Engineer: The target is a PEP-CTERM sorting domain-containing protein from Roseateles puraquae.

Target sequence: MKHALTLLAALLSLNAGAADLTFSGQAVNHNDKIVIDFQVAAGSSISLWTDSWQSGLNFDPQLYLAQGDAIVLEDDDNGSLVNAGAGFFDAGLTFTASTAGSYRLVLNASSNTRLGSTLSAGFTYDGDTPIPLATWNQPSYDVNANDQKGGFWRLHLSGVETAAVVPEPAGWALMLPGLLALGLRARRRG

Starting minibinder: MEKGQKGEMPSKDRPNGEKVKMEVVELDEEKNTVTLKFKNDKGKEKEKEFVLNEDVKKQLKFDE

The predicted pose of the binder on its target:
Amino acid sequence: MKHALTLLAALLSLNAGAADLTFSGQAVNHNDKIVIDFQVAAGSSISLWTDSWQSGLNFDPQLYLAQGDAIVLEDDDNGSLVNAGAGFFDAGLTFTASTAGSYRLVLNASSNTRLGSTLSAGFTYDGDTPIPLATWNQPSYDVNANDQKGGFWRLHLSGVETAAVVPEPAGWALMLPGLLALGLRARRRG
Amino acid sequence: MEKGQKGEMPSKDRPNGEKVKMEVVELDEEKNTVTLKFKNDKGKEKEKEFVLNEDVKKQLKFDE
């Protein structure tokens, strides 16, 4: 009999206390939607902010926070009030959770505005033919870096118990081919 | 920087990223913040607070 620790490495959720987490990635199109689910304990103070605008190097992010389907908070450019590392157009939110619960956060490009009071109501650009961020003149925000925005996004979460990026059926599937293509290019060059 | 000082700031409400006029209406030394007053694209006055980090200072252009 082996000592191989045949007990699998359990993916343990570290719920012993609040955590500081960072997620990042690459958006491709002006209507891409990044979704992060997170859980909080009762009485938690939660901070959420981006720091990826980088003076217009990357697209201008915005945040929508939902409990269930209902949007309960949103922000486009309060990131500096949440964390001093956030730039002028970075987004940020703070709140205190009176009860334990689950939240859904949507990060998308500024001007892709919610159409109603729920996530299911959708966003302004949902019906658009996708436009690559690299060639999209983001309305009202892009003159500082012209219309050649990077797709990099970075989100920080403070005070949450657990968090994960949630795959969208179409959006996540499209990101997987792009990541594989980048990996193959890097190996060929390397 | 002082209360009442005027200048320009980036705006999300202007085509092609035109800067808009703004005025400092509050400074909070303890929080290191500035509150700016400006008009949106519909002419409605808005106020917004920022932490005065290096990026925020870089985006503001004061008259004089």

Analyst: Every structure and binding change here is a computational prediction, not an observation.

Engineer: S to F at binder position 11: good idea or bad idea for binding?

Analyst: Bad idea; predicted binding drops sharply. The binder's S11 sits in a loop and only grazes the target's F89 and Y141. With phenylalanine, the binder cannot be placed reliably, so there are no new contacts to interpret. The loop may depend on serine for its shape. The starting design remains the incumbent.

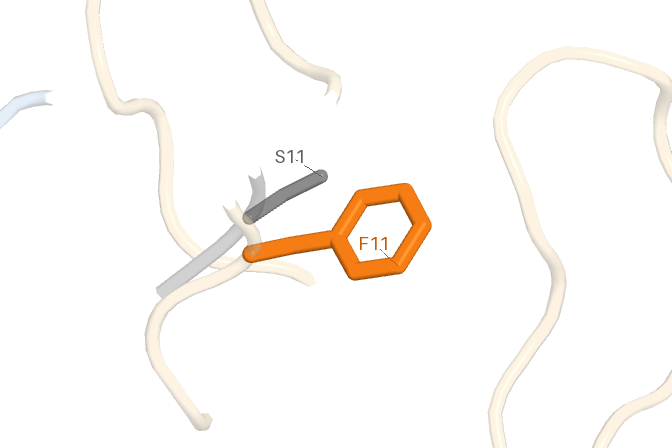
S to F at position 11, with the old side chain gray and the new one orange; target residues, otherwise blue, are too distant to be drawn. The close-ups each come from a single predicted structure, whose polar contacts are dashed; the discussion ignores those that don't recur across predictions.

Engineer: Is a variant with N to P at position 16 and V to A at position 51 worth synthesizing for tighter binding?

Analyst: Likely so; it is predicted to bind better. The binder's loop residue N16 brushes the target's N137, while P16 also skims S140, Y141 and D147. On the binder's fourth strand, A51 keeps valine's backbone hydrogen bond and packing with target S80 but loses contact with L81. Proline may stiffen the loop and alanine may ease crowding, though neither can be credited alone. Both mutations carry forward.

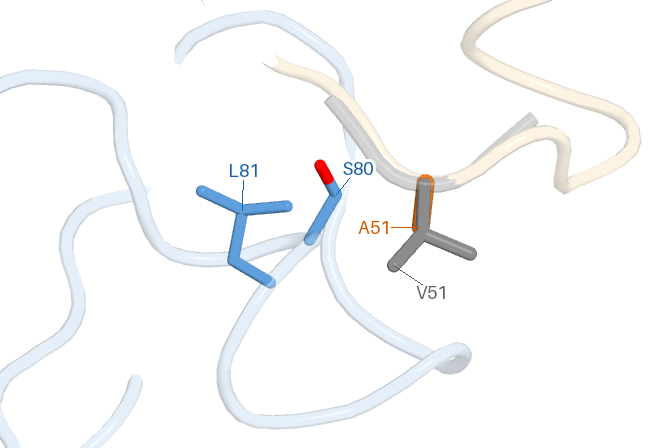
V to A at position 51, with target residues S80 and L81.

Engineer: Would S to G at position 11 compromise the binder's hold?

Analyst: Yes, the predicted hold is far weaker. Serine touches the target's F89 and Y141 only lightly, yet glycine leaves no dependable binding arrangement. Since both enlarging and removing the side chain hurt, serine may support a particular loop conformation. The incumbent stays.

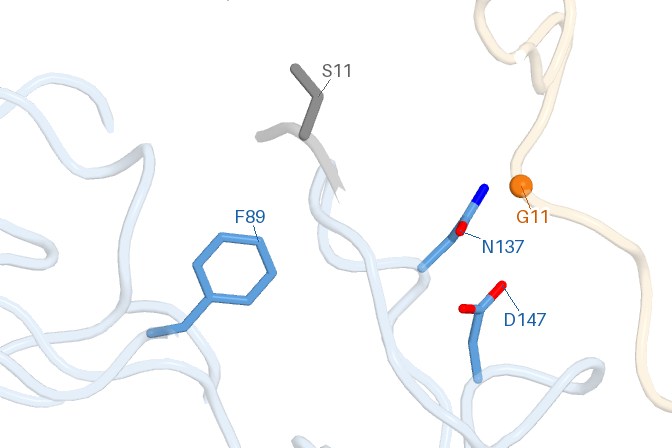
S to G at position 11, overlaid on the earlier design's pose, with target residues F89, N137 and D147.

Engineer: Should I expect A to G at position 51, with N to I at position 53, to leave binding intact or change it?

Analyst: Expect a large change for the worse. In the incumbent, A51 lies against the target's S80, and loop residue N53 hydrogen bonds to the backbone of target A84 and A86. The variant's placement is too uncertain to read. Isoleucine's side chain cannot form such bonds, and glycine may loosen the strand, so either could be responsible. Neither is kept.

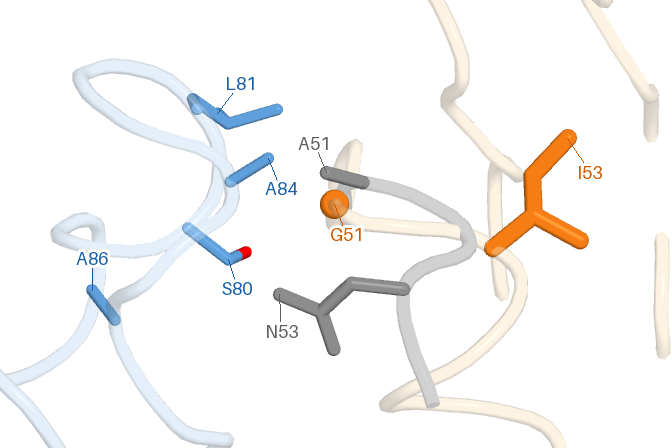
A to G at position 51 and N to I at position 53, overlaid on the earlier design's pose, with target residues S80, L81, A84 and A86.

Engineer: What would you expect F to W at position 50 to do to binding strength, if anything?

Analyst: I would expect it to strengthen binding. The binder's F50, on the fourth strand, rests against the target's F88. Tryptophan keeps that packing and adds a hydrogen bond to the F88 backbone. Its ring NH is a donor that phenylalanine lacks, which plausibly explains the gain. This variant becomes the incumbent.

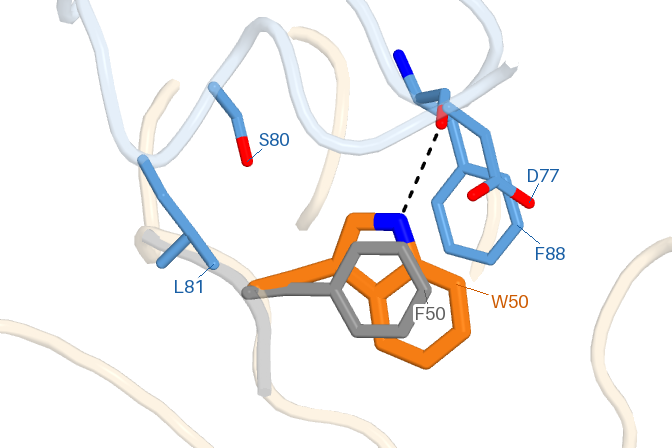
F to W at position 50, with target residues D77, S80, L81 and F88.

Engineer: Does R to M at position 14, with E to A at position 26, disrupt association with the target?

Analyst: Yes, predicted association weakens. The binder's loop residue R14 has no steady target partner, and methionine only grazes target Y141. Position 26, on the second strand, has no lasting contact either way. Binder K12 even gains a hydrogen bond to the backbone of target D76, so the contacts don't explain the decline. Both mutations are dropped.

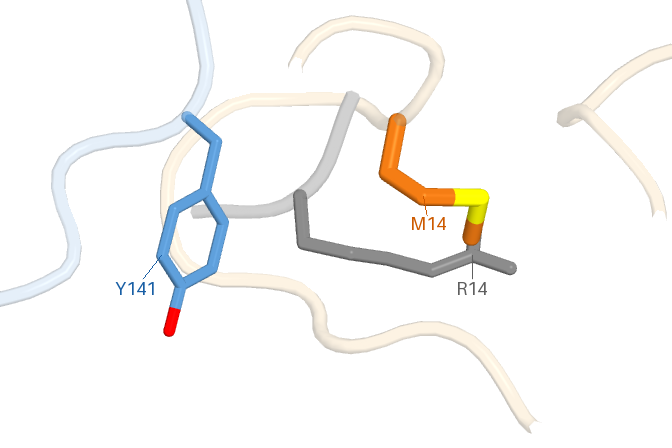
R to M at position 14, with target residue Y141.

Engineer: A to L at position 51, plus K to L at position 58: good idea or bad?

Analyst: Neither, really; predicted binding holds about steady. The binder's L51 keeps alanine's contacts with target S80 and reaches A84, while binder K12 gains packing against target D77. Position 58, in the binder's helix, scarcely meets target S55 with either side chain. The added contact brings no evident benefit, though the mutations could offset each other. The incumbent stands.

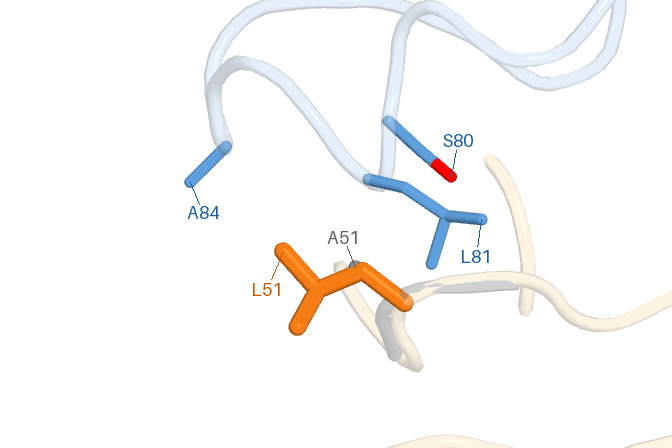
A to L at position 51, with target residues S80, L81 and A84.

Engineer: Is A to I at position 51 worth synthesizing if I want tighter binding?

Analyst: No, it is predicted to bind far worse. Isoleucine retains the backbone hydrogen bond and packing with target S80 and adds contact with L81 and A84, so the contacts alone don't account for this. Like the original valine, and unlike leucine, it branches right beside the backbone, which may fit poorly here. Alanine stays.

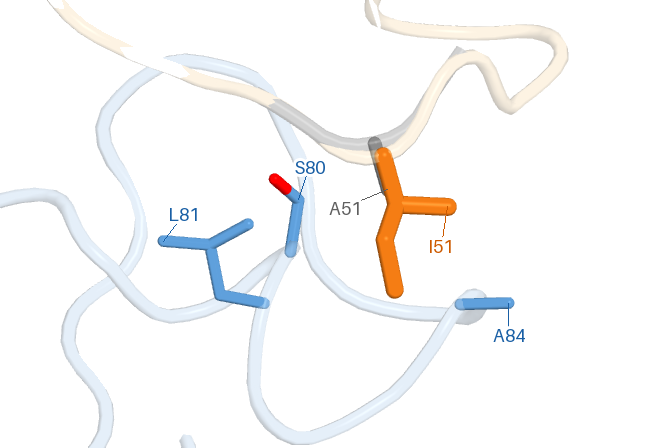
A to I at position 51, with target residues S80, L81 and A84.

Engineer: Would D to S at position 55 likely compromise the hold?

Analyst: Yes, the modelled hold loosens. The binder's helix residue D55 hydrogen bonds to the target's S55 and F88 backbone and lies against G87. Serine makes only faint contact with G87 and F88, probably because it is too short to reach aspartate's bonding partners. The incumbent keeps D55.

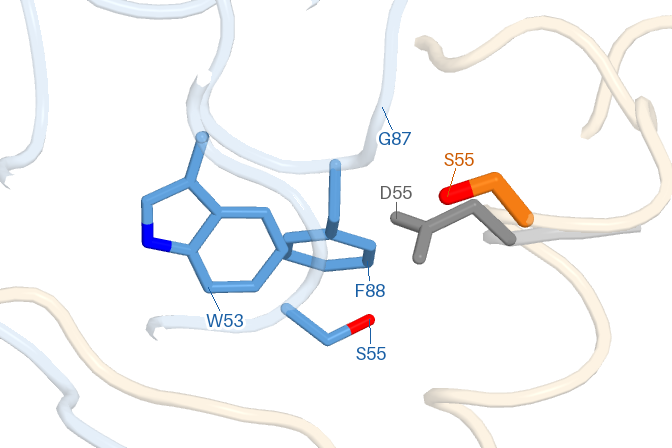
D to S at binder position 55, with target residues W53, S55, G87 and F88.

Engineer: Should D to V at position 13, with K to M at position 48, leave binding intact or change it?

Analyst: It is predicted to change it, much for the worse. The binder's K48, on the fourth strand, lies along target D77 and hydrogen bonds to its backbone and to N78. Methionine, lacking the charged amino group, hardly engages either. In the binder's loop, D13 has no steady contact, and valine just brushes target Y141. Losing lysine seems the likelier cause, but it isn't isolated. Neither mutation carries forward.

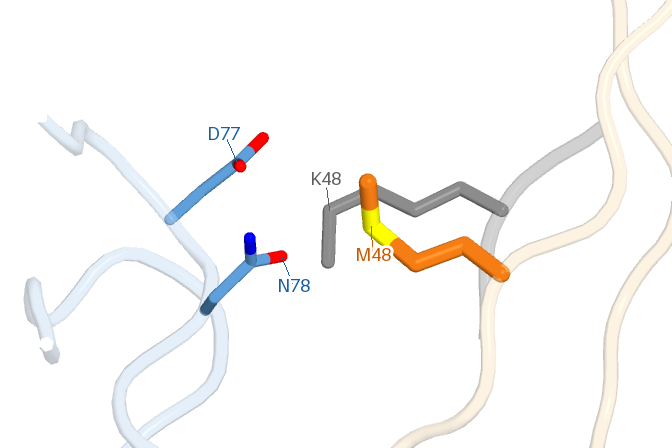
K to M at position 48, with target residues D77 and N78.

Engineer: What, if anything, would D to E at position 13 do to binding strength?

Analyst: Probably nothing; the prediction is about the same. Neither side chain makes steady contact with the target, and glutamate preserves the charge, so its extra length appears harmless. The incumbent retains D13.

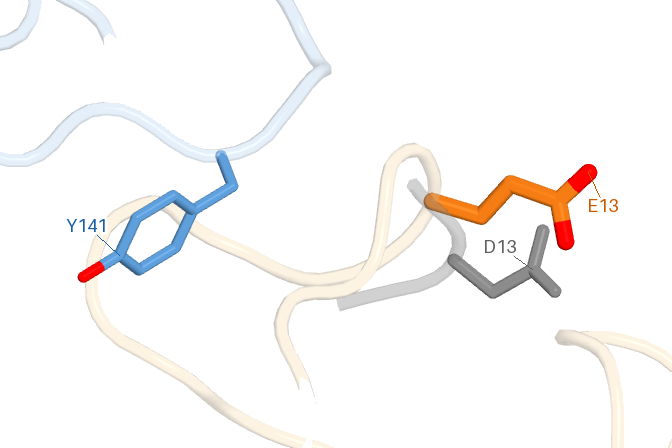
D to E at position 13, with target residue Y141.

Engineer: Does G to W at position 17 disrupt association?

Analyst: No, it is predicted to promote it. The binder's loop residue G17 only skims the target's D142 and A145, whereas tryptophan settles against N146. Next door, binder P16 gains a backbone-to-backbone hydrogen bond with target D142. The broad ring may help seat the loop against this stretch of the target. This is the new incumbent.

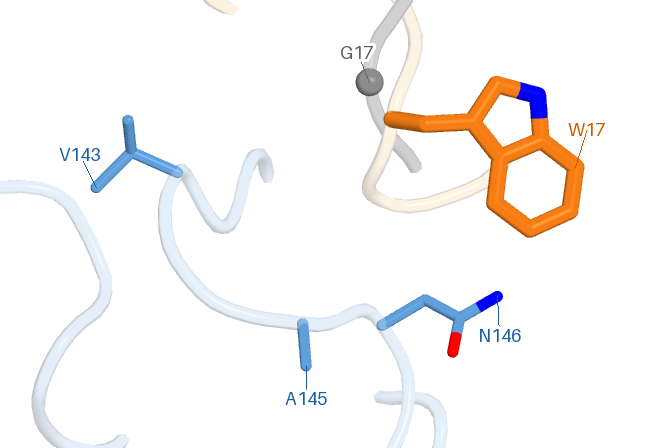
G to W at position 17, with target residues V143, A145 and N146.

Engineer: K to Q at position 12: good idea or bad for binding?

Analyst: Bad; predicted binding falls steeply. From its loop, the binder's K12 forms salt bridges with the target's D60, D76 and D77, hydrogen bonds to S110 and leans on F89. Neutral glutamine only grazes D77 and F89. The binder shifts, losing the backbone bonds from its S11 to target Y141 and its P16 to target D142, along with its K19 contact with Y141. Positive charge in this acidic patch seems to anchor the whole loop. K12 stays.

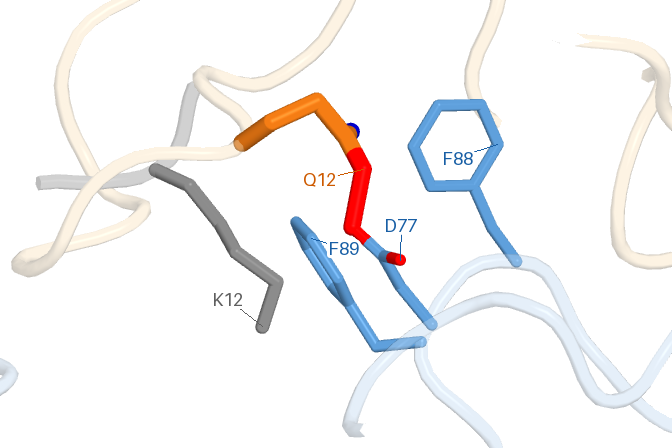
K to Q at position 12, with the old binder overlaid on the new pose and target residues D77, F88 and F89.

Engineer: Is the variant with K to Y at position 19 worth making for tighter binding?

Analyst: No, it is expected to bind worse. The binder's K19, on the second strand, rests against the target's Y141, while tyrosine finds no steady partner. Binder P16 also loses its backbone bond to target D142, although binder D55 gains a hydrogen bond to target S55. Lysine's flexible chain may fit against Y141 where a rigid ring cannot. The incumbent is unchanged.

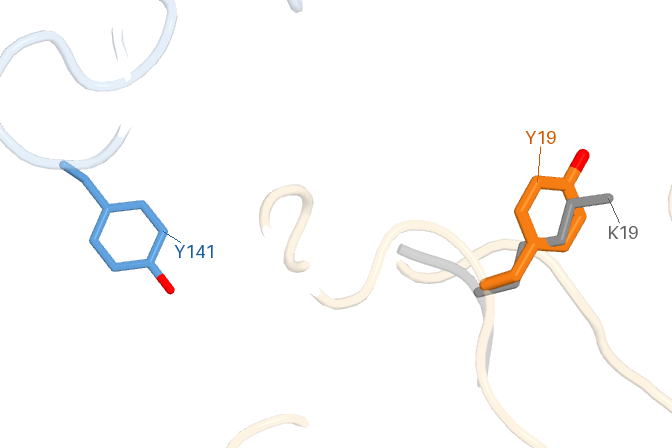
K to Y at position 19, with target residue Y141.

Engineer: Would E to A at position 49 compromise the hold on the target?

Analyst: Yes, the computed hold weakens. On the binder's fourth strand, both residues contact target L81, so the local contacts don't explain it. Farther away, the binder's S11, K12 and P16 lose hydrogen bonds to the target's Y141, S110 and D142, respectively. That may outweigh new packing of binder K12 against target D76 and P16 against target A145, and a hydrogen bond from binder D55 to target S55. E49 is retained.

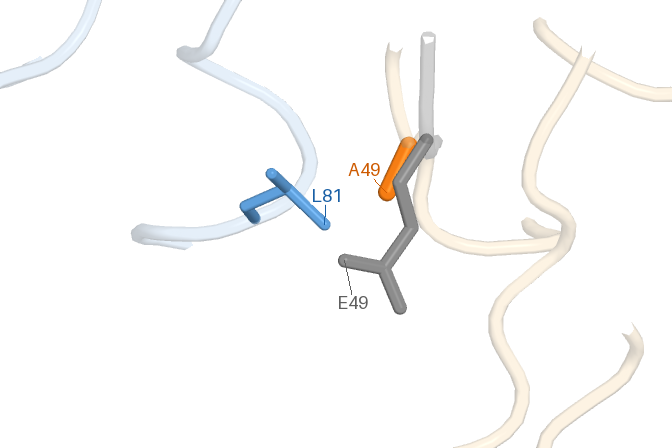
E to A at position 49, with target residue L81.

Engineer: Which design is best overall?

Analyst: The incumbent carrying N to P at position 16, G to W at position 17, F to W at position 50 and V to A at position 51. It is predicted to bind far better than the start, with a confidently modelled interface.

Final sequence: MEKGQKGEMPSKDRPPWEKVKMEVVELDEEKNTVTLKFKNDKGKEKEKEWALNEDVKKQLKFDE

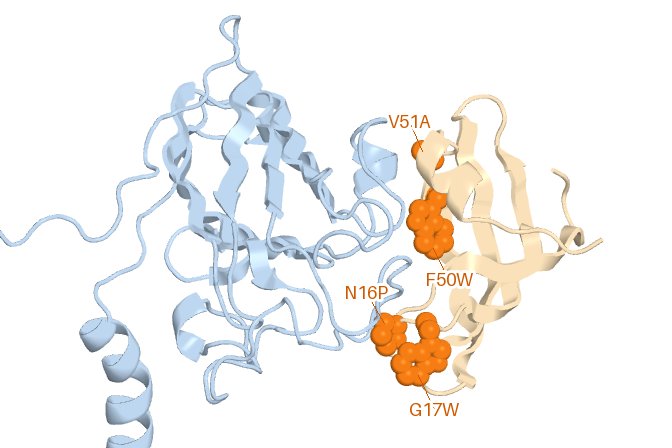
The final complex, with the target pale blue, the binder pale orange and side chains that differ from the start as orange spheres.

Engineer: What does this target want from a binder?

Analyst: The predictions favor a positive side chain at binder position 12, facing the target's D60, D76 and D77, and probably lysine at 48 to bond with target D77 and N78. They favor surrounding the target's F88, here with the binder's M9, P10, W50, V56, Q59 and L60, while tryptophan at 50 and aspartate at 55 hydrogen bond to its backbone. The binder's N53 supplies polar bonds to the backbone of target A84 and A86.

Along the target's stretch from P139 to N146, they favor a binder loop held by backbone hydrogen bonds, with serine at 11, tryptophan at 17 and lysine nearby at 19. They also prefer a small alanine at binder position 51 and glutamate at 49. They argue against neutralizing position 12, placing phenylalanine or glycine at 11, tyrosine at 19 or isoleucine at 51, and trading away the hydrogen-bonding side chains at 55 and, less certainly, 48 and 53.